# Nanobody variants against a Pseudonocardiaceae SAV-6107-like HEPN domain-containing protein

Target sequence: MTTTLDHRDHPQDPLSTVPEPALTLLSQAQRGLADAEVDRDAAQRFATSYLAALRAAAALLALRGRPHRANARPMSVWTLLASVAPEMREWAAFFASCSATRASVQAGITRAVTDRSADDLVRQAGQFVELVERAVHGSR

Starting nanobody (VHH) sequence: QLQLVESGGGLVQAGGSMRLSCAASGSVDIIADGWHRQAPGKQRELVAAIFYGVPAYDDSVKGRFTISRDNTKNTVYLQMNSLKVEDTAVYYCARYPSGSPGKGYWGQGTQVTVSS

Computed backbone of the complex, before any changes:
């Protein structure tokens, strides 16, 4: 078995349908959103809330299985999400649309982020994380 | 309520150019726009996007494709230059209004075919 997010091989607990990696990622996403809401730095609020959305997407990938391993030509998290969770494809497309802004922030170029765009992303990441939480817990 | 009309697709020879358009009907503040494509047997993938005026491009199209938006016409464009056979796909626009940011609107899809 790989060290990936494949939890289906939990042989000891067939009654548990939610893998621990998915729950951990969701907890981290919720904590990140809380941190972003009080951060005065717009670029940091943007980056932290985007990471929360990435973690929520990874939680769904952990629950539903990734389509393929990393040695294939890698696909973005958002492309992978759209394939395993078609109901989230509009969310995936939205977060993909802000990928250049996130890359700029990571490179230290913060002028592309305003308080308005950062606060909007905090709100949108919050809605997405909440939606993923329902999907993860409703899997039982 | 928001409807999208895509146009501009068709057949083009490799090395050629084509411009796709995606007009939105309705009075809604759009905060993000995107062009996606889906080749036969493949997943739909983001090609280019604008988020609060910041463009993004897939590596496979950087330097060849340009996304732009005309706010007076509520229209987003994809200018595609130096087209390659591997650009052959159905192209979809996606537009994201403020107020319902995870609820995007999608066009019907426009076939782009690049012949060798």
């Amino acid at each position: 078995m790989t060290t990936t997010l494949d939890h289906r091989d939990h042989p000891q607990d067939p009654l548990s349908t939610v893998p621990e990696p998915a729950l951990t990622l969701l907890s981290q996403a919720q904590r990140g959103l809380a941190d972003a809401e009080v951060d005065r730095d717009a670029a940091q609020r943007f980056a932290t809330s985007y990471l929360a959305a990435l973690r929520a997407a990874a939680a769904l990938l952990a629950l539903r299985g990734r389509p393929h391993r990393a040695n294939a030509r890698p696909m973005s998290v958002w492309t992978l999400l759209a394939s395993v969770a078609p109901e989230m494809r509009e969310w995936a497309a939205f977060f993909a649309s802000c990928s250049a802004t996130r890359a700029s922030v990571q490179a230290g170029i913060t002028r592309a982020v305003t308080d308005r765009s950062a606060d909007d992303l905090v709100r949108q990441a919050g809605q997405f994380v909440e939606l993923v939480e329902r999907a993860v817990h409703g899997s039982r | 309520q928001l409807q999208l009309v895509e146009s501009g697709g068709g057949l083009v020879q490799a090395g050629g150019s084509m411009r796709l358009s995606c007009a939105a009907s309705g009075s809604v503040d759009i905060i993000a726009d995107g062009w996606h494509r889906q080749a036969p047997g493949k997943q739909r993938e983001l090609v280019a996007a604008i988020f609060y005026g910041v463009p993004a491009y897939d590596d496979s199209v950087k330097g060849r494709f340009t996304i732009s938006r005309d706010n007076t016409k509520n229209t987003v464009y994809l200018q595609m230059n130096s087209l390659k056979v591997e650009d052959t796909a159905v192209y979809y626009c996606a537009r994201y209004p403020s107020g319902s940011p995870g609820k995007g609107y999608w066009g019907q899809g426009t076939q782009v075919t690049v012949s060798s």

The site on this HEPN domain-containing protein is largely helical. In the starting design, binder A32, F51 and Y96 gather around target F94, with F51 also reaching target F46 and C98. Charged residues flank this hydrophobic patch: target E90 lies against binder W106, target D120 hydrogen-bonds with binder Y52, and target R116 forms a salt bridge with binder D29.

All structures and binding effects described here are computed, and none is measured in a laboratory. Numbering is sequential along each chain and follows no antibody scheme. Each mutant is built from, and compared with, the best design so far, called the reference.

## 1. F51L and Y96L

Placing leucine at both F51 in CDR2 and Y96 in CDR3 is predicted to weaken binding. In the reference, both rings rest on target F94, and Y96 also hydrogen-bonds to its backbone. Leucine keeps the hydrophobic character but offers neither a flat ring nor a hydroxyl. The mutant has no reliable pose, and the two effects cannot be separated.

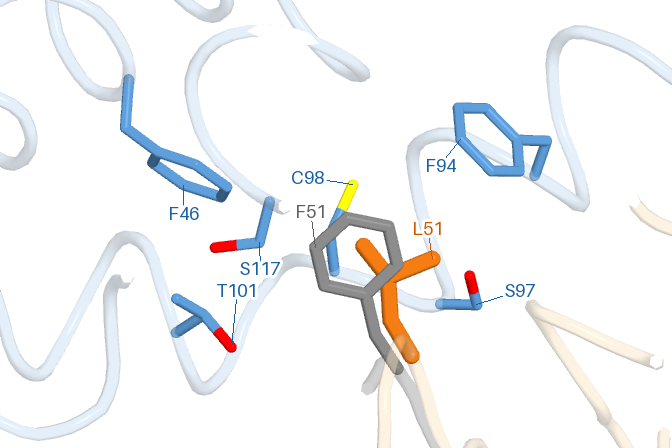
F51L laid onto the reference pose near target F46, F94 and C98, with the old side chain gray, the new one orange and target residues blue. Dashes in these pictures mark polar contacts in a single prediction; the text goes by what most predictions agree on, which may be fewer bonds.

## 2. F51P

The single replacement F51P ranks lower than the starting design. Proline removes the ring that meets target F46, F94 and C98, and it may also distort the CDR2 backbone. Either could explain the loss, but the mutant's placement is too uncertain to tell.

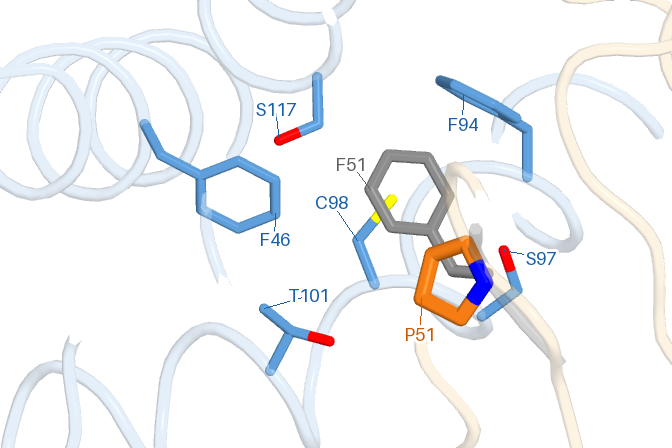
F51P beside target F46, F94, C98 and T101.

## 3. D33E

With D33E in CDR1, the modelled interaction gets stronger, and this mutant becomes the reference. The aspartate only grazes target S97, and the glutamate has no consistent partner on the target. The gains appear elsewhere: binder I31 meets target Q124, binder F51 meets target S117, and the backbone of binder G104 hydrogen-bonds to target E90. The longer side chain may act indirectly, by adjusting how the loops sit.

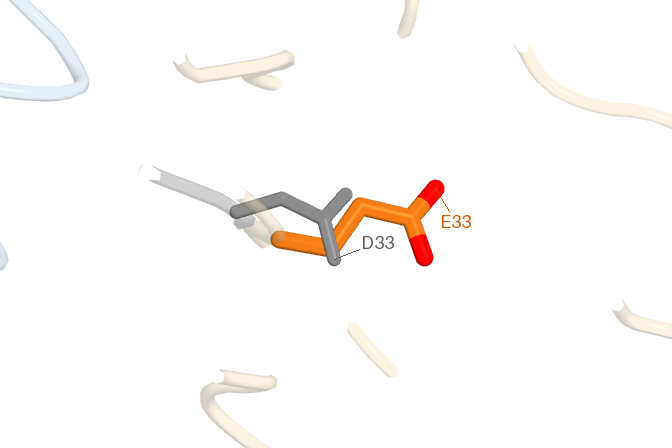
D33E, with no target residue near enough to be drawn.

## 4. Y96P

Predicted binding is far weaker with Y96P. The reference tyrosine lies against target F94, whereas the mutant cannot be placed with confidence. Proline takes away both the aromatic surface and a backbone NH, so it probably costs packing and may disturb the base of CDR3.

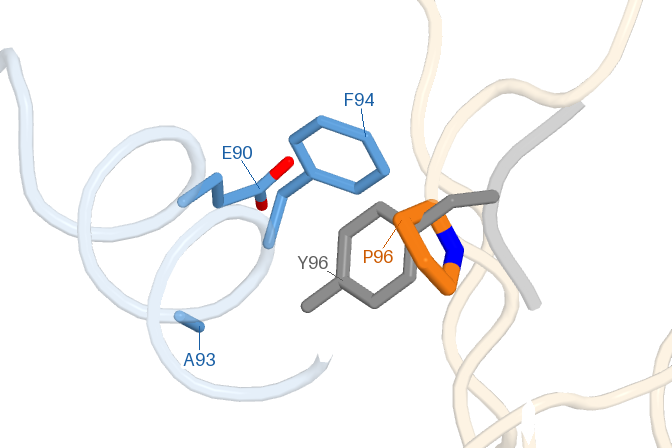
Y96P laid onto the reference pose, with target E90, A93 and F94.

## 5. S98R

The CDR3 replacement S98R is predicted to stabilize the complex greatly, and it is carried forward with D33E. Serine makes only a backbone hydrogen bond with target Q124. Arginine reaches target D120, packing against it and forming a salt bridge. This charge pairing appears to outweigh both the nearby positive charge of target R116 and the loss of packing between binder I31 and target Q124.

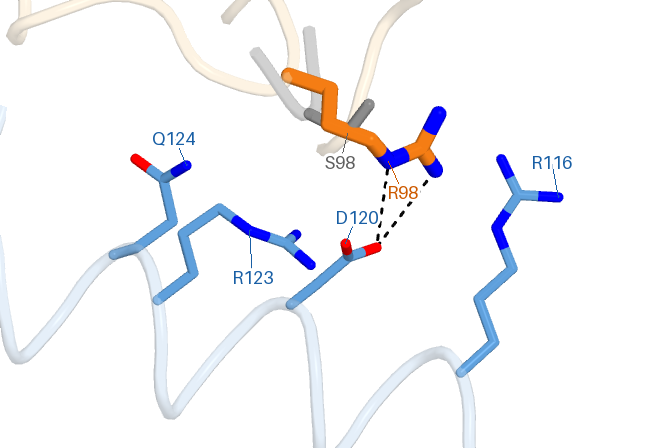
S98R among target R116, D120, R123 and Q124.

## 6. A49R

A49R, in CDR2, ranks far lower than the reference. The alanine's methyl group sits directly against target S97, and the arginine mutant yields no dependable pose. A likely reading is that this spot has too little room for a long, charged side chain.

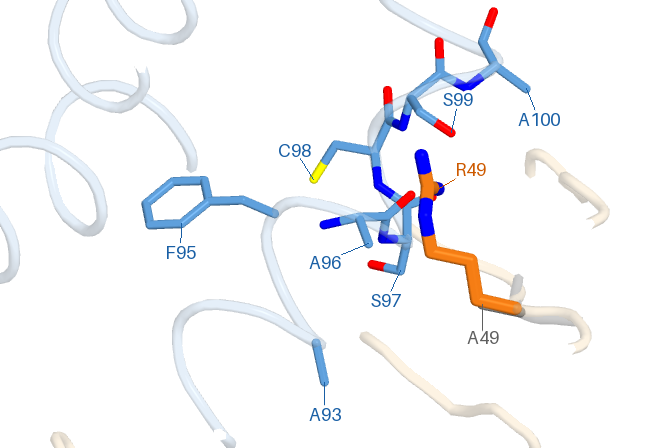
A49R laid onto the reference pose, near target A93, A96, S97 and A100.

## 7. D29Q

D29Q in CDR1 leaves predicted binding about the same and is not kept. In this reference the aspartate only brushes target R116, and glutamine makes no lasting contact. Binder F51 gains packing on target T101 and binder W106 on target A93, while binder R98 loses its packing on target D120. These shifts seem either minor or mutually offsetting.

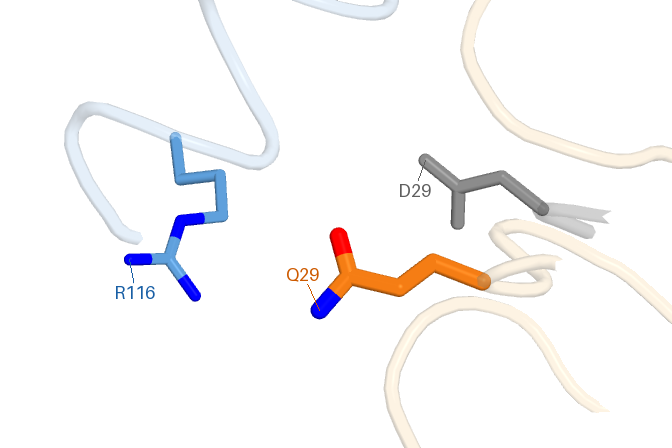
D29Q next to target R116.

## 8. V54W

The modelled interaction gets much weaker with V54W in CDR2. Valine rests on target A100, while tryptophan lies against target R111 and A112 instead. Elsewhere, binder F51 loses its packing on target F94, and binder I31 and R98 lose theirs on target D120.

There are gains too, including a salt bridge from binder D29 to target R116 and packing of binder F51 on target T101. The bulky ring plausibly shifts the binder, trading central contacts for less useful ones.

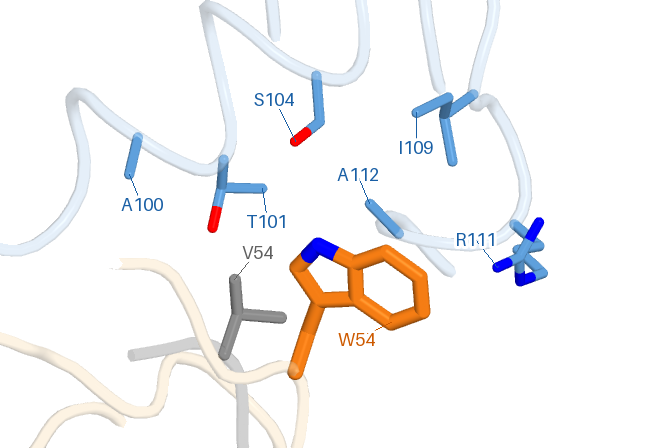
V54W with target A100, T101, R111 and A112.

## 9. A56Y and G104A

Together, A56Y in CDR2 and G104A in CDR3 are predicted to strengthen binding, and both join the reference. Position 56 stays in light contact, skimming target S97, S99 and A100 as alanine and target A96, S97 and S99 as tyrosine. Position 104 goes from grazing target E90 to packing against it, with a backbone hydrogen bond. The contacts change more at 104, but neither replacement is tested alone, so the credit belongs to the pair.

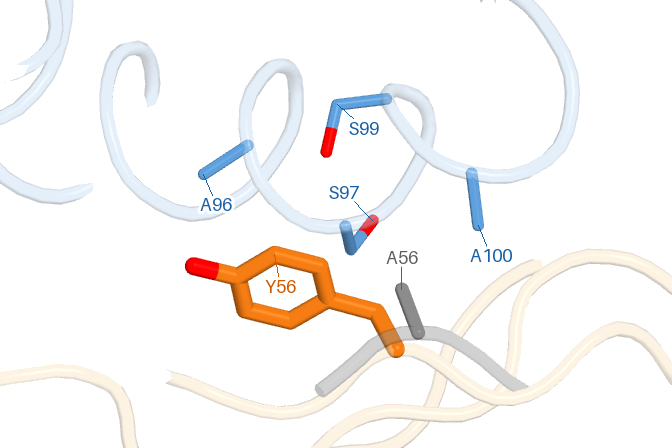
A56Y alongside target A96, S97, S99 and A100.

## 10. I31N

I31N in CDR1 is predicted to destabilize the complex severely. Isoleucine helps cover target F94, and no trustworthy pose emerges with asparagine. A polar amide is probably a poor substitute beside a phenyl ring, where it would shed water without finding good hydrogen-bond partners.

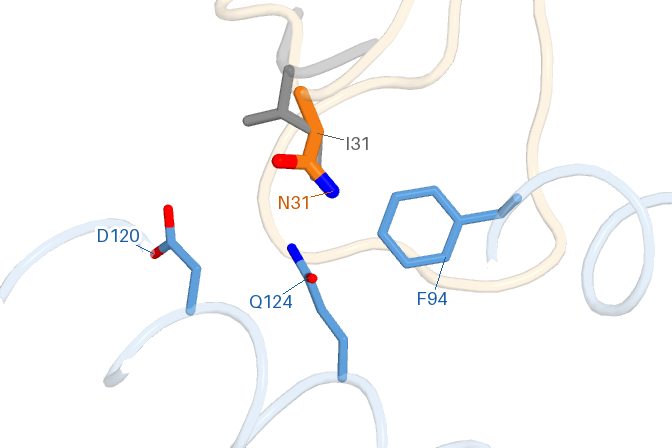
I31N laid onto the reference pose, with target F94, D120 and Q124.

## 11. Y52L and A104N

Combining Y52L with A104N makes predicted binding much weaker. In the reference, binder Y52 leans on target S117 and hydrogen-bonds to target D120, while binder A104 fits against target E90. Leucine has no hydroxyl for that bond, and asparagine may crowd the E90 contact. The mutant's binding mode is unresolved, and either replacement could be responsible.

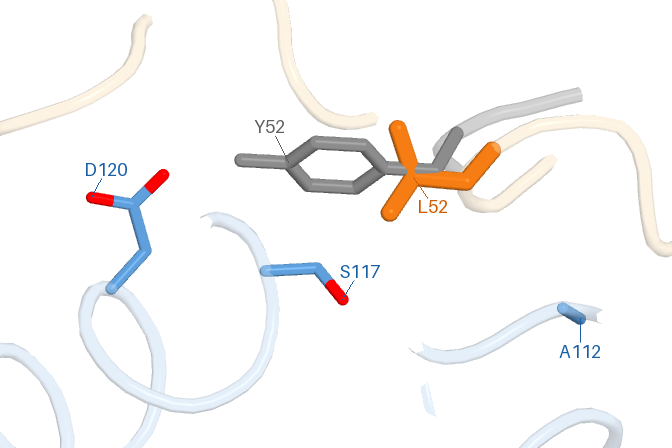
Y52L near target A112, S117 and D120.

## 12. F51M and P101V

The mutant carrying F51M and P101V ranks far lower. Binder F51 spans target F46, F94, C98 and T101 in the reference, and binder P101 in CDR3 nestles against target W91, F94 and Q124. Both new residues are hydrophobic, yet no reliable pose results. This suggests that shape or rigidity matters at one or both positions.

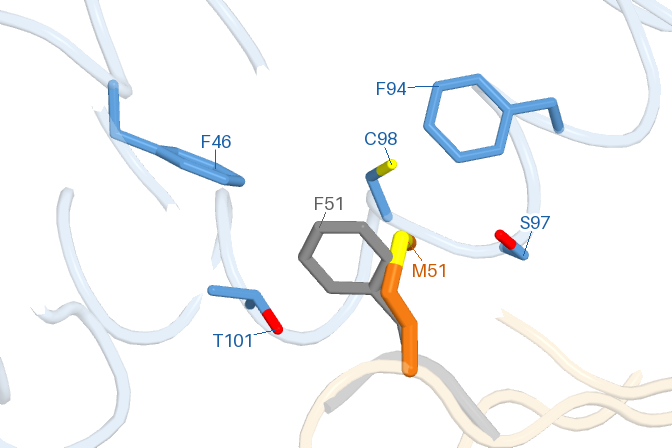
F51M laid onto the reference pose, with target F46, F94, C98 and T101.

## 13. V54T

With V54T, the modelled interaction is essentially unchanged, and the reference keeps valine. Packing on target A100 gives way to glancing contacts with target A100, T101 and A112. Threonine is polar but close to valine in shape, so, set beside V54W, it suggests that size matters more here than hydrophobicity.

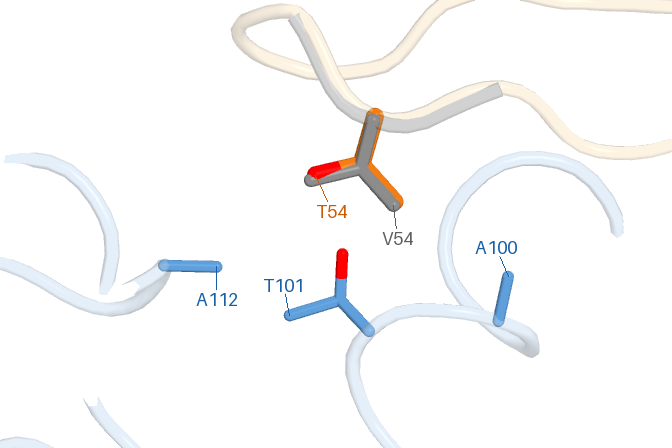
V54T beside target A100, T101 and A112.

## 14. R98S and G102S

R98S and G102S, both in CDR3, are together predicted to weaken binding sharply. Serine at 98 keeps the backbone hydrogen bond with target Q124 but gives up the salt bridge and packing with target D120. Position 102 moves from faint contact with target E90 and W91 to packing on W91. Given mutant 5, losing arginine is the likely main cause, although the effect of G102S alone is unknown.

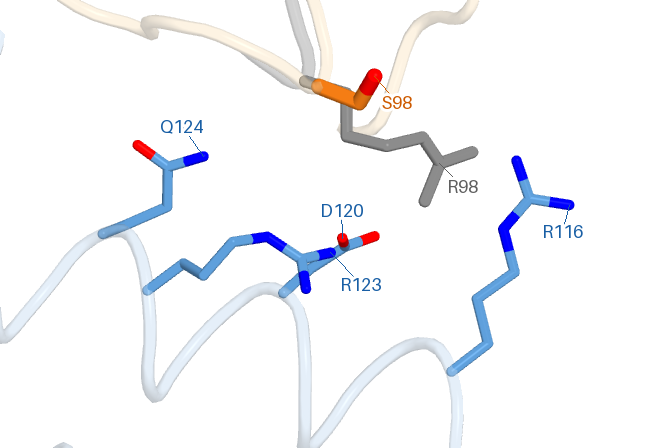
R98S among target R116, D120, R123 and Q124.

## 15. P55E

P55E in CDR2 ranks about level with the reference and is not adopted. Proline and glutamate each make only marginal contact with target A100. Tolerance of such different side chains fits a position at the rim of the interface.

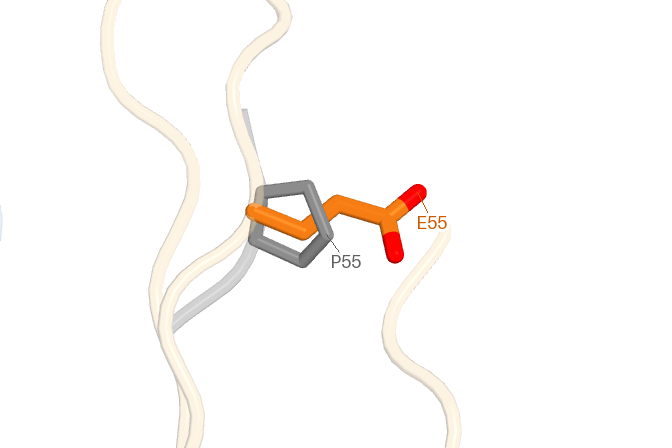
P55E, with no target residue close enough to be shown.

## 16. F51L and G102Q

Pairing F51L with G102Q makes the modelled interaction far weaker. Leucine removes the ring that lies on target F46, F94, C98 and T101, and glutamine adds bulk where glycine just skirts target E90 and W91. Lost packing and a strained CDR3 are both plausible, but the mutant has no convincing pose to help distinguish them.

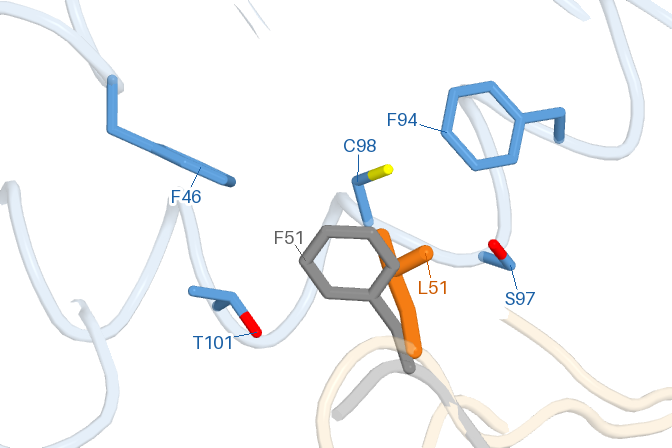
F51L laid onto the reference pose, with target F46, F94, C98 and T101.

## The best design and what the target wants

Mutant 9 is the best design of the series. It carries D33E, A56Y, S98R and G104A, ranks far higher than the start, and has a confidently predicted interface.

Final sequence: QLQLVESGGGLVQAGGSMRLSCAASGSVDIIAEGWHRQAPGKQRELVAAIFYGVPYYDDSVKGRFTISRDNTKNTVYLQMNSLKVEDTAVYYCARYPRGSPGKAYWGQGTQVTVSS

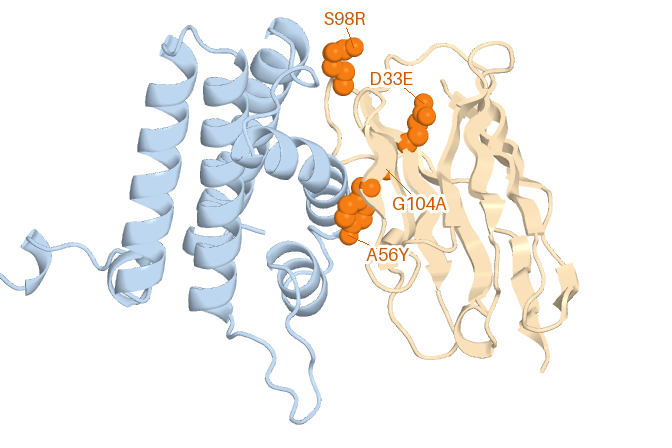
The whole final complex, with the target pale blue, the binder pale orange and the side chains that differ from the start as orange spheres.

The predictions favor a close-fitting hydrophobic cover over target F94 and its neighbors, supplied by binder I31, A32, F51, Y96 and P101. Single replacements support a nonpolar side chain at 31 and the aromatic residues at 51 and 96, although proline is the only substitute tested alone at those two. Every mutant lacking F51 ranks lower.

Around that core, they favor partners for the target's acidic residues. The clearest is arginine at binder position 98, which pairs with target D120 alongside the hydrogen bond from binder Y52. Target E90 is met by binder A104 and W106, and backbone hydrogen bonds link binder R98 and G99 to target Q124 and Q127. Binder Y56 and A104 are supported as a pair, and binder E33 is favored despite having no steady contact.

The models also prefer a small residue at binder position 49 and a compact one at 54, while the replacements tried at 29 and 55 make little difference. They disfavor arginine at 49, tryptophan at 54, a polar amide at 31, proline at 51 or 96, and giving up the salt bridge to target D120.